User: The target is an antibiotic biosynthesis monooxygenase from Chloroflexota.

Target sequence: MEVPIVITEVAIFTALPGKDDQLGHAILQGLDIVRQHSECITAHATRCIEQPGRYMVNIVWTSLEAHTVDFRGGPLFPQWRGYIDGLIEGSAEIFHYQPF

Starting nanobody, numbered sequentially along the chain: QVQLVESGGGLVQAGGSLRLSCAASGSIIGTNANGWYRQAPGKQRELVAAIARGGRIAYADSVKGRFTLSRDNAKNTVYLQMNSLKPEDTAVYYCNVHGKVEYWGQGTQVTVSS

The two are predicted to dock like this:
């Protein structure tokens, strides 16, 4: 039986013009929603020094499907989107990483 | 105020075993995600093993099959059973509880001699 391997989601968000601080606050509030998910291990956000309206969100999940299926298909996803929709330019850049 | 206290570290020969314990002074283990992290000299702290709020356990690839995380909610304690230890496992091991408030222990040294 294979042992589950932790997965790190890295999501990059860029604020709409004039929305830098609003997006940062919204991300922090939204992460309290993400942390309620049964398969979320940790959730943190940082702000890009070179580009203050650019934020990196790091979320550790028990599996890739915990994020891409369970979270995105579950009731917490629209709550999370409710904080950040209308504040970001384009779409988030999201990739998943595993330990090596 | 809540504290996390790690114990069970020490010096062990390669191939040996150690069991780490993390005891919380408050009832925060069973209601939050918990994890073990380690930091070797000159390296970044890395996640070793974690248990999510839902109870599912996941590991770093480097320790899969050798380390086993378990949790005793009645004792407010998380354990890390480390088997088949390698010199590369040498590090300070930290217990973490992650929720709205994040808690860290002070760390316990594990040294694996070749």
């Amino acid at each position: 039986m294979e042992v589950p391997i932790v997965i790190t989601e890295v999501a990059i968000f860029t604020a709409l013009p004039g929305k830098d601080d609003q997006l940062g606050h919204a991300i922090l509030q939204g992460l309290d929603i993400v942390r309620q998910h049964s398969e979320c291990i940790t959730a943190h956000a940082t702000r890009c020094i070179e580009q203050p309206g650019r934020y990196m969100v790091n979320i550790v999940w028990t599996s890739l499907e915990a994020h891409t299926v369970d979270f995105r298909g579950g009731p917490l996803f629209p709550q999370w989107r409710g904080y950040i929709d209308g504040l970001i330019e384009g779409s988030a850049e999201i990739f998943h990483y595993q330990p090596f | 105020q809540v504290q996390l206290v790690e114990s069970g570290g020490g010096l062990v020969q390669a191939g040996g075993s150690l069991r780490l314990s993390c005891a919380a002074s408050g009832s925060i283990i069973g209601t939050n995600a918990n994890g073990w992290y380690r930091q070797a000299p000159g390296k970044q702290r890395e996640l070793v093993a974690a248990i999510a709020r839902g109870g599912r356990i996941a590991y770093a690839d480097s320790v899969k099959g050798r380390f086993t995380l378990s949790r005793d909610n009645a004792k407010n304690t998380v354990y890390l059973q480390m088997n088949s230890l390698k010199p590369e496992d040498t590090a300070v091991y930290y217990c973490n509880v992650h929720g709205k408030v994040e808690y860290w222990g002070q760390g316990t040294q594990v040294t694996v001699s070749s």

All structures and outcomes here are computed predictions, unverified by measurement.

The first variant swaps the binder's CDR2 alanine 52 to glycine and arginine 53 to lysine. Ala52 rests against target Glu39, and Arg53 shares a backbone hydrogen bond with target Ser38. True or false: these swaps would favor binding.

Expert: False; they are predicted to disfavor it strongly. No reliable binding arrangement emerges, so contacts cannot explain the loss or assign it to either swap. The starting nanobody remains the working design.

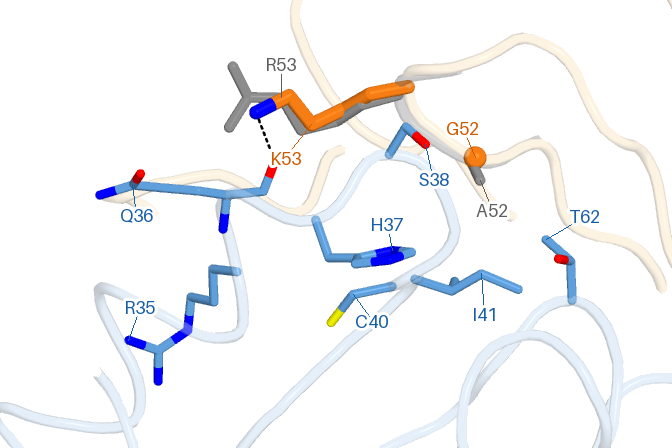
Alanine 52 to glycine and arginine 53 to lysine near target Arg35 and Ser38, with old side chains gray, new ones orange and target residues blue. In every panel, a dashed line is a polar contact in that particular model; the discussion ignores those that don't recur across predictions.

User: Can glycine 54 to lysine, with CDR3 lysine 100 to glutamate and glutamate 102 to serine, be regarded as beneficial? Gly54 hydrogen-bonds to the target's Ser38 backbone, Lys100 grazes its Asp32, and Glu102 hydrogen-bonds to its His44.

Expert: No, the set is predicted to be very detrimental, leaving no credible complex. A negative charge near target Asp32 may contribute, but that swap is not isolated.

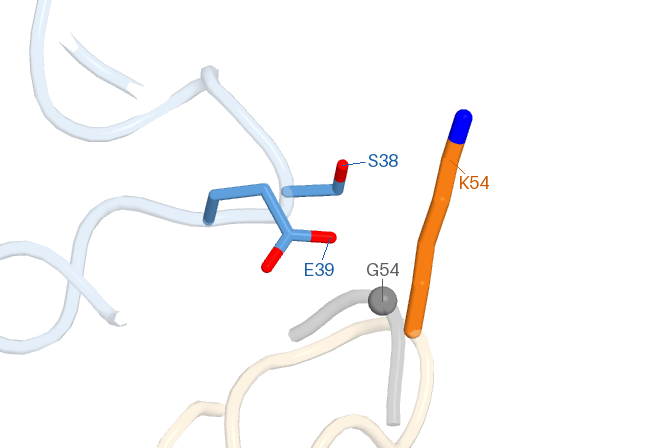
Glycine 54 to lysine beside target Ser38 and Glu39.

User: Rank isoleucine 57 to proline plus tyrosine 59 to valine, both in CDR2, against the working design. Ile57 skims target Pro4; Tyr59 leans on target Val3 and forms backbone hydrogen bonds with target Pro4 and Val6.

Expert: The variant is predicted to bind far more strongly and becomes the working design. Pro57 and Val59 both meet target Val3, the backbone bonds persist, and framework Lys64 shifts from target Val3 to Glu2. Compact nonpolar side chains may suit this extended, largely hydrophobic stretch, though either swap could be responsible.

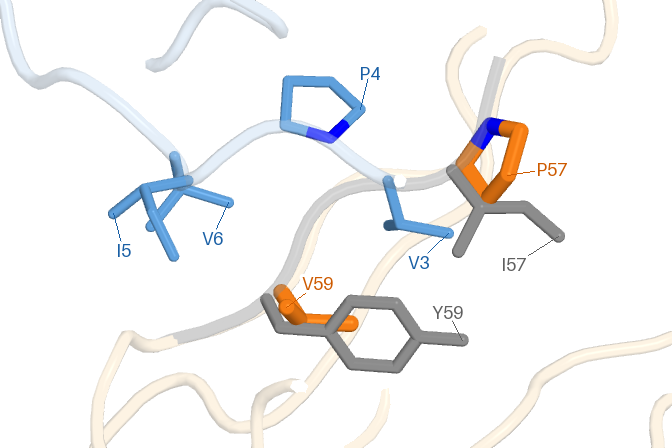
Isoleucine 57 to proline and tyrosine 59 to valine along target Val3 to Val6.

User: True or false: arginine 53 to lysine, glycine 99 to asparagine and glutamate 102 to aspartate would favor binding. Arg53 now contacts the target's Gln36 and Cys40 backbone, Gly99 brushes its Arg35, and Glu102 bonds to its His44.

Expert: True, predicted binding improves, and all three carry forward. Lys53 hydrogen-bonds to the backbone of target Arg35, Asn99 uses its own backbone to bond with that arginine, and Asp102 keeps the bond to target His44. The new links to Arg35 plausibly explain the shared gain.

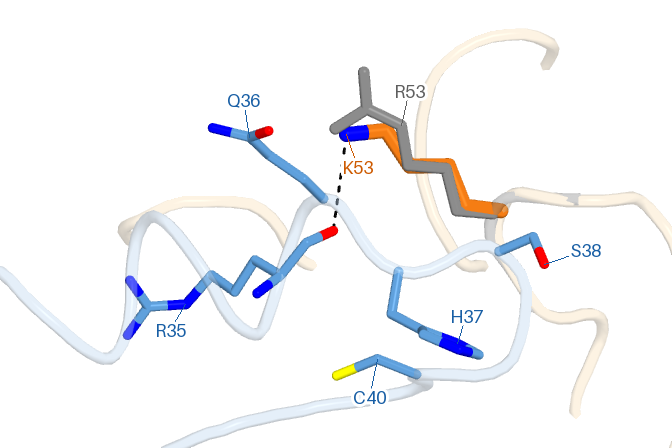
Arginine 53 to lysine near target Arg35, Gln36 and Cys40.

User: Can glycine 54 to lysine alone be regarded as beneficial? Gly54 has its backbone bond to target Ser38.

Expert: No, it is detrimental in the prediction. Lys54 lies against target Ser38 without that bond, and binder Arg56 loses contact with target Thr62. Glycine probably permits a loop shape that a side chain makes less comfortable.

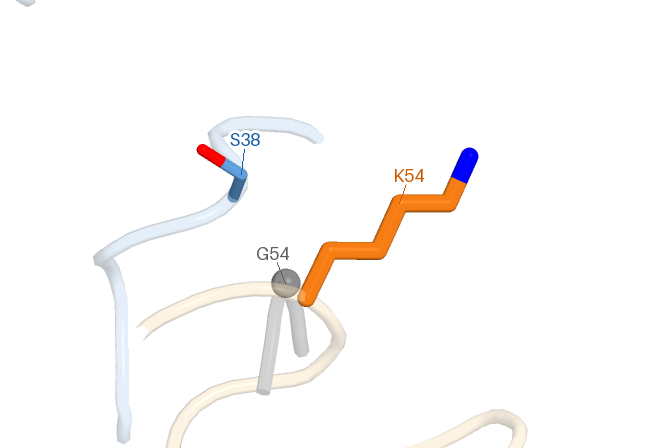
Glycine 54 to lysine next to target Ser38.

User: Rank the reversal of proline 57 to isoleucine against the working design. Pro57 sits against target Val3.

Expert: Their predicted binding looks equivalent, so proline stays. Ile57 only brushes target Val3 and Pro4. Close contact here seems dispensable, which points to Val59 as the likelier source of the earlier gain.

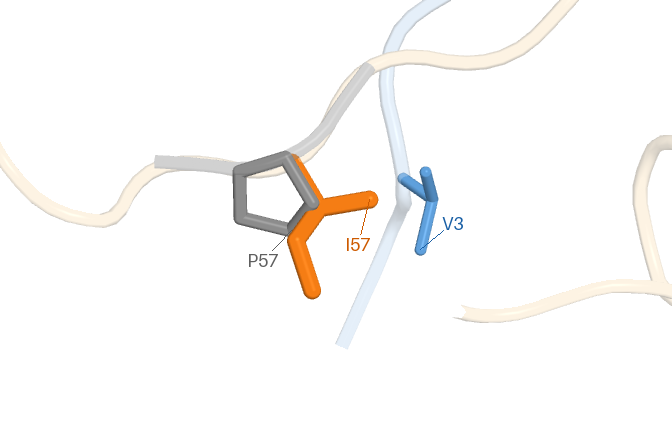
Proline 57 to isoleucine beside target Val3.

User: True or false: alanine 33 to serine in CDR1, with alanine 50 to serine and alanine 58 to glutamate in CDR2, would favor binding. Ala33 and Ala50 touch target Ile41; Ala58 nestles among target Pro4, Val6 and Thr62.

Expert: False; expected binding falls sharply, and the nanobody has no dependable placement. Polar and charged groups probably pay a price for shedding water against these mostly nonpolar surfaces.

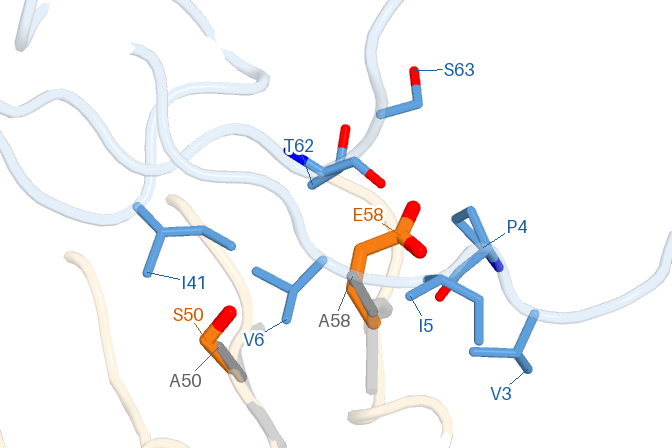
Alanine 50 to serine and alanine 58 to glutamate, overlaid on the earlier pose near target Pro4, Val6, Ile41 and Thr62.

User: Can alanine 58 to valine, histidine 98 to tyrosine and lysine 100 to arginine be considered helpful? Ala58 occupies that same niche. CDR3 His98 lies on target Thr42 and His44 and hydrogen-bonds to target Arg35 and the Ala43 backbone. Lys100 now forms a salt bridge with target Asp32.

Expert: No, they are predicted to be highly detrimental, with no convincing complex. All three side chains grow, so crowding is plausible, but its location is unresolved.

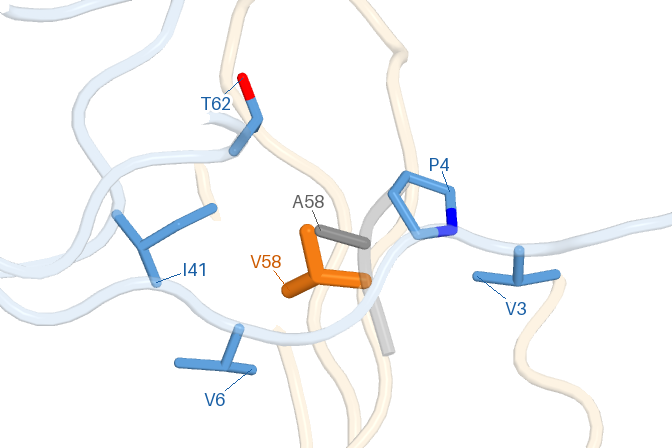
Alanine 58 to valine among target Pro4, Val6 and Thr62.

User: Rank alanine 52 to leucine against the working design. Ala52 contacts target Glu39.

Expert: The working design is predicted to bind much more strongly. The variant finds no trustworthy fit, probably because leucine needs more room than exists between CDR2 and the target loop.

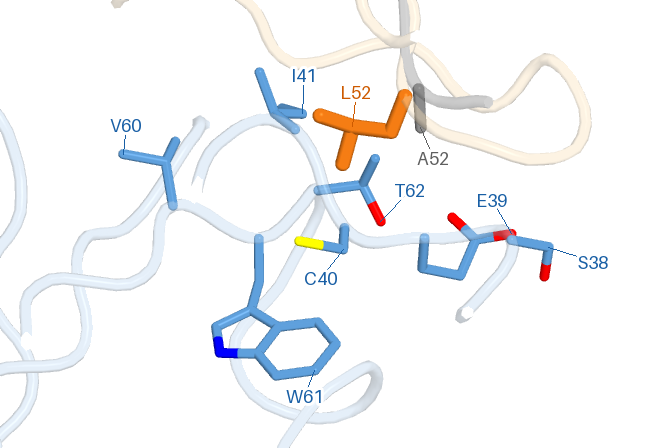
Alanine 52 to leucine, overlaid on the earlier pose near target Ser38 to Ile41.

User: True or false: glycine 54 to proline, at the backbone bond to target Ser38, would favor binding.

Expert: False; modelled binding is far poorer, and the placement is uncertain. Proline restricts the backbone and lacks an amide hydrogen, and either feature could undo that bond.

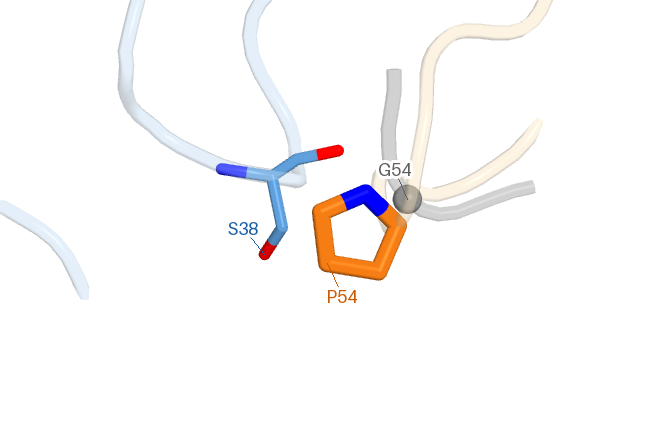
Glycine 54 to proline, overlaid on the earlier pose beside target Ser38.

User: Can alanine 52 to glycine alone be regarded as beneficial? Ala52 still rests on target Glu39.

Expert: Yes, it is predicted to help and joins the working design. Gly52 lightly touches target Ser38, Cys40, Ile41 and Thr62, while binder Arg56 and Pro57 lose their contacts with target Thr62 and Val3, respectively. Those contacts do not explain the gain, though relief of a tight fit would agree with the leucine result. Gly52 and Lys53 together fare badly in the starting nanobody, so their value apparently depends on the other swaps now present.

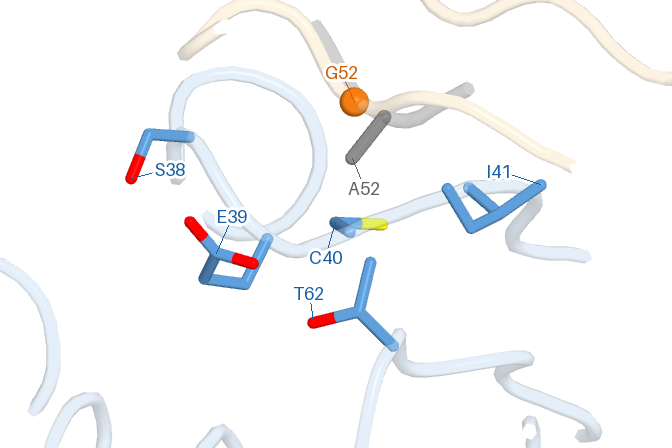
Alanine 52 to glycine near target Ser38 to Ile41 and Thr62.

User: Rank arginine 56 to proline against the working design. This CDR2 arginine lies along target Glu39.

Expert: The working design is far ahead in predicted binding, and the variant has no reliable position. Proline may distort the loop, and it also removes a positive charge beside an acidic target residue.

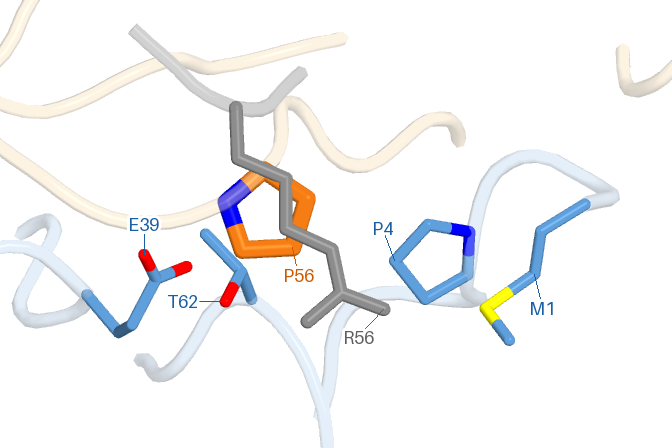
Arginine 56 to proline, overlaid on the earlier pose near target Glu39 and Thr62.

User: True or false: isoleucine 51 to threonine, glycine 52 to leucine and glycine 54 to tyrosine would favor binding. Ile51 grazes target Ile41, Gly52 skims the adjoining target loop, and Gly54 bonds to target Ser38.

Expert: False; a large loss is predicted, without a credible complex. Bulk at both glycines is a likely cause, consistent with the single swaps there; the effect of Thr51 is unknown.

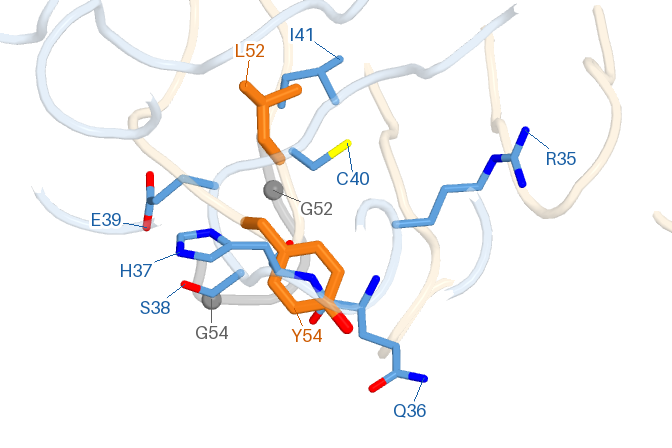
Glycine 52 to leucine and glycine 54 to tyrosine, overlaid on the earlier pose along target Arg35 to Ile41.

User: Can glycine 54 to valine with asparagine 99 to proline be considered beneficial? Gly54 bonds to target Ser38, while Asn99 now only brushes target Arg35.

Expert: No, the pair is expected to be very harmful, and no clear arrangement emerges. Both swaps narrow the available backbone shapes, which could strain CDR2, CDR3 or both.

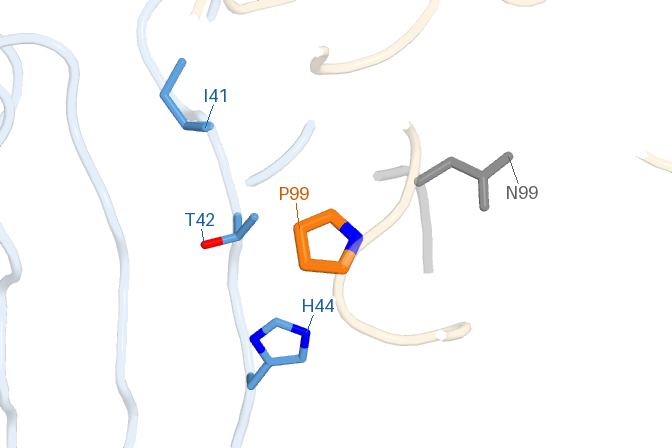
Asparagine 99 to proline, overlaid on the earlier pose near target Ile41, Thr42 and His44.

User: Rank asparagine 96 to threonine against the working design. In CDR3, Asn96 just reaches target Thr42.

Expert: Neither leads in predicted binding, so asparagine stays. Thr96 has no consistent target contact. Binder His98 gains contact with target Ile41 but loses it with target His44, along with its hydrogen bonds to target Arg35 and Ala43. Those bonds may therefore be replaceable.

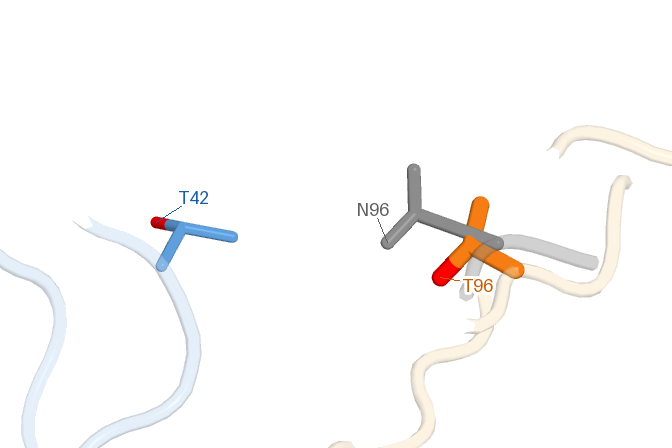
Asparagine 96 to threonine near target Thr42.

User: True or false: glycine 54 to asparagine and valine 59 to aspartate would favor binding. Gly54 bonds to target Ser38; Val59 touches target Val3 and pairs with the target backbone at Pro4 and Val6.

Expert: False; computed binding is much worse, with no dependable fit. Aspartate probably suits the hydrophobic stretch poorly, and losing Gly54 may add to the cost.

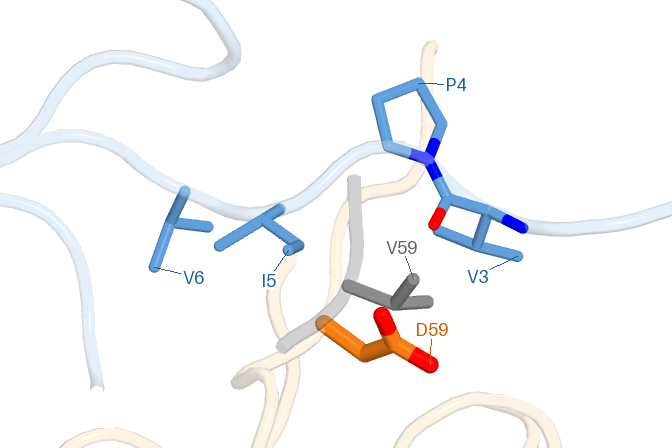
Valine 59 to aspartate along target Val3 to Val6.

User: Starting from those same contacts, can glycine 54 to lysine with valine 59 to tyrosine be regarded as beneficial?

Expert: No, the predicted loss is large. Lys54 again touches target Ser38 without the backbone bond, while Tyr59 keeps valine's contacts. Binder Arg56 leaves target Glu39, and binder Lys64 returns from target Glu2 to Val3. The drop exceeds that for Lys54 alone, suggesting that valine suits position 59 better, although this comparison also differs in having Gly52.

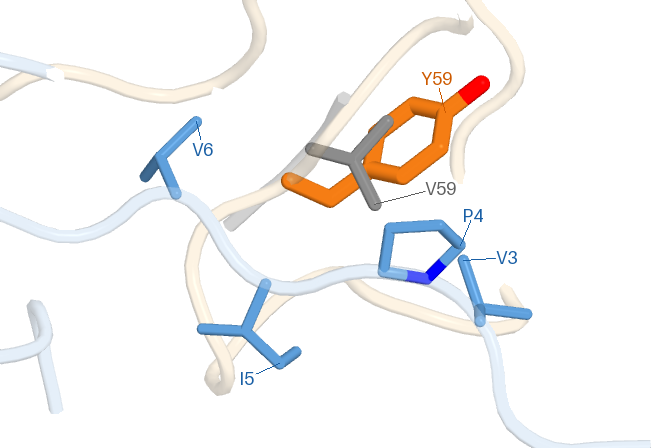
Valine 59 to tyrosine along target Val3 to Val6.

User: Rank glycine 54 to serine, arginine 56 to tryptophan and aspartate 102 to proline against the working design. The old residues engage target Ser38, Glu39 and His44, respectively.

Expert: The working design is expected to bind far more strongly; the variant cannot be placed reliably. Disturbing several polar contact sites at once may be responsible, but no swap can be singled out.

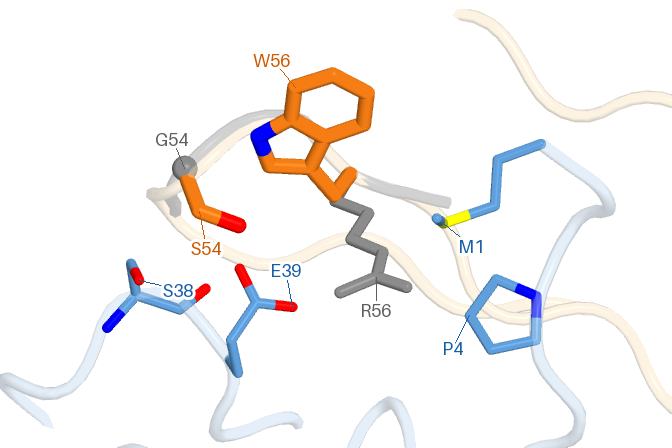
Glycine 54 to serine and arginine 56 to tryptophan, overlaid on the earlier pose near target Ser38 and Glu39.

User: True or false: isoleucine 51 to phenylalanine, valine 59 to glycine and histidine 98 to serine would favor binding. Ile51 grazes target Ile41, Val59 engages target Val3, Pro4 and Val6, and His98 contacts target Arg35 and Thr42 through His44.

Expert: False; predicted binding drops greatly. Phe51 still only grazes target Ile41, Gly59 keeps the backbone bonds but loses target Val3, and Ser98 makes just faint contacts. Binder Lys53 shifts from target Arg35 toward Gln36, Ser38 and Cys40, and binder Lys64 leaves target Ile5. Lost side-chain contact at 59 and 98 is a plausible cause.

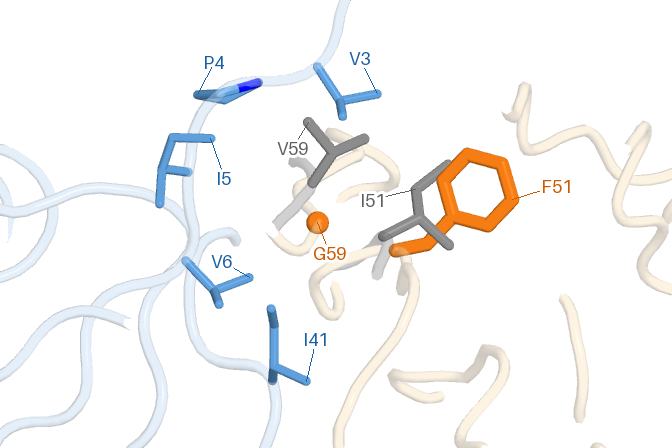
Isoleucine 51 to phenylalanine and valine 59 to glycine near target Ile41 and Val3 to Val6.

User: Which design is best overall, and what does this target want from a binder?

Expert: The best is the working design carrying Gly52, Lys53, Pro57, Val59, Asn99 and Asp102. It has a confidently modelled interface and is predicted to bind far better than the start.

Final sequence: QVQLVESGGGLVQAGGSLRLSCAASGSIIGTNANGWYRQAPGKQRELVAAIGKGGRPAVADSVKGRFTLSRDNAKNTVYLQMNSLKPEDTAVYYCNVHNKVDYWGQGTQVTVSS

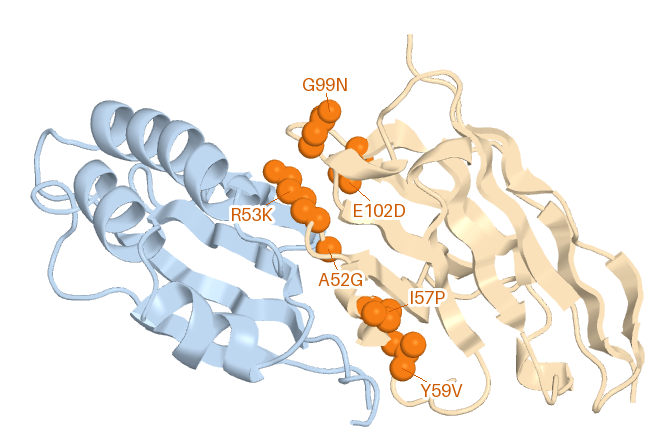
The whole final complex, with the target pale blue, the binder pale orange and side chains that differ from the start as orange spheres.

The predictions favor a compact CDR2 that brings its backbone close to the target's. Along target Val3 to Val6, they favor valine at binder position 59, while position 57 accepts proline or isoleucine. Beside target Ser38 and Glu39, they favor glycine at 54, arginine over proline at 56 and, in the improved design, glycine at 52.

Small nonpolar residues appear to suit binder positions 33 and 50, over target Ile41, and 58, over target Pro4 and Val6. Polar partners complete the interface: binder Lys53 and His98 for target Arg35, Lys100 for target Asp32, and Asp102 for target His44. The evidence for both groups comes from combined swaps. Framework Lys64 adds a salt bridge to target Glu2, although it is never varied.

The predictions argue against bulk at binder position 52, replacing Gly54, and proline at 56. Less directly, they disfavor acidic residues at 58 or 59 and stripping away the side-chain contacts of Val59 and His98.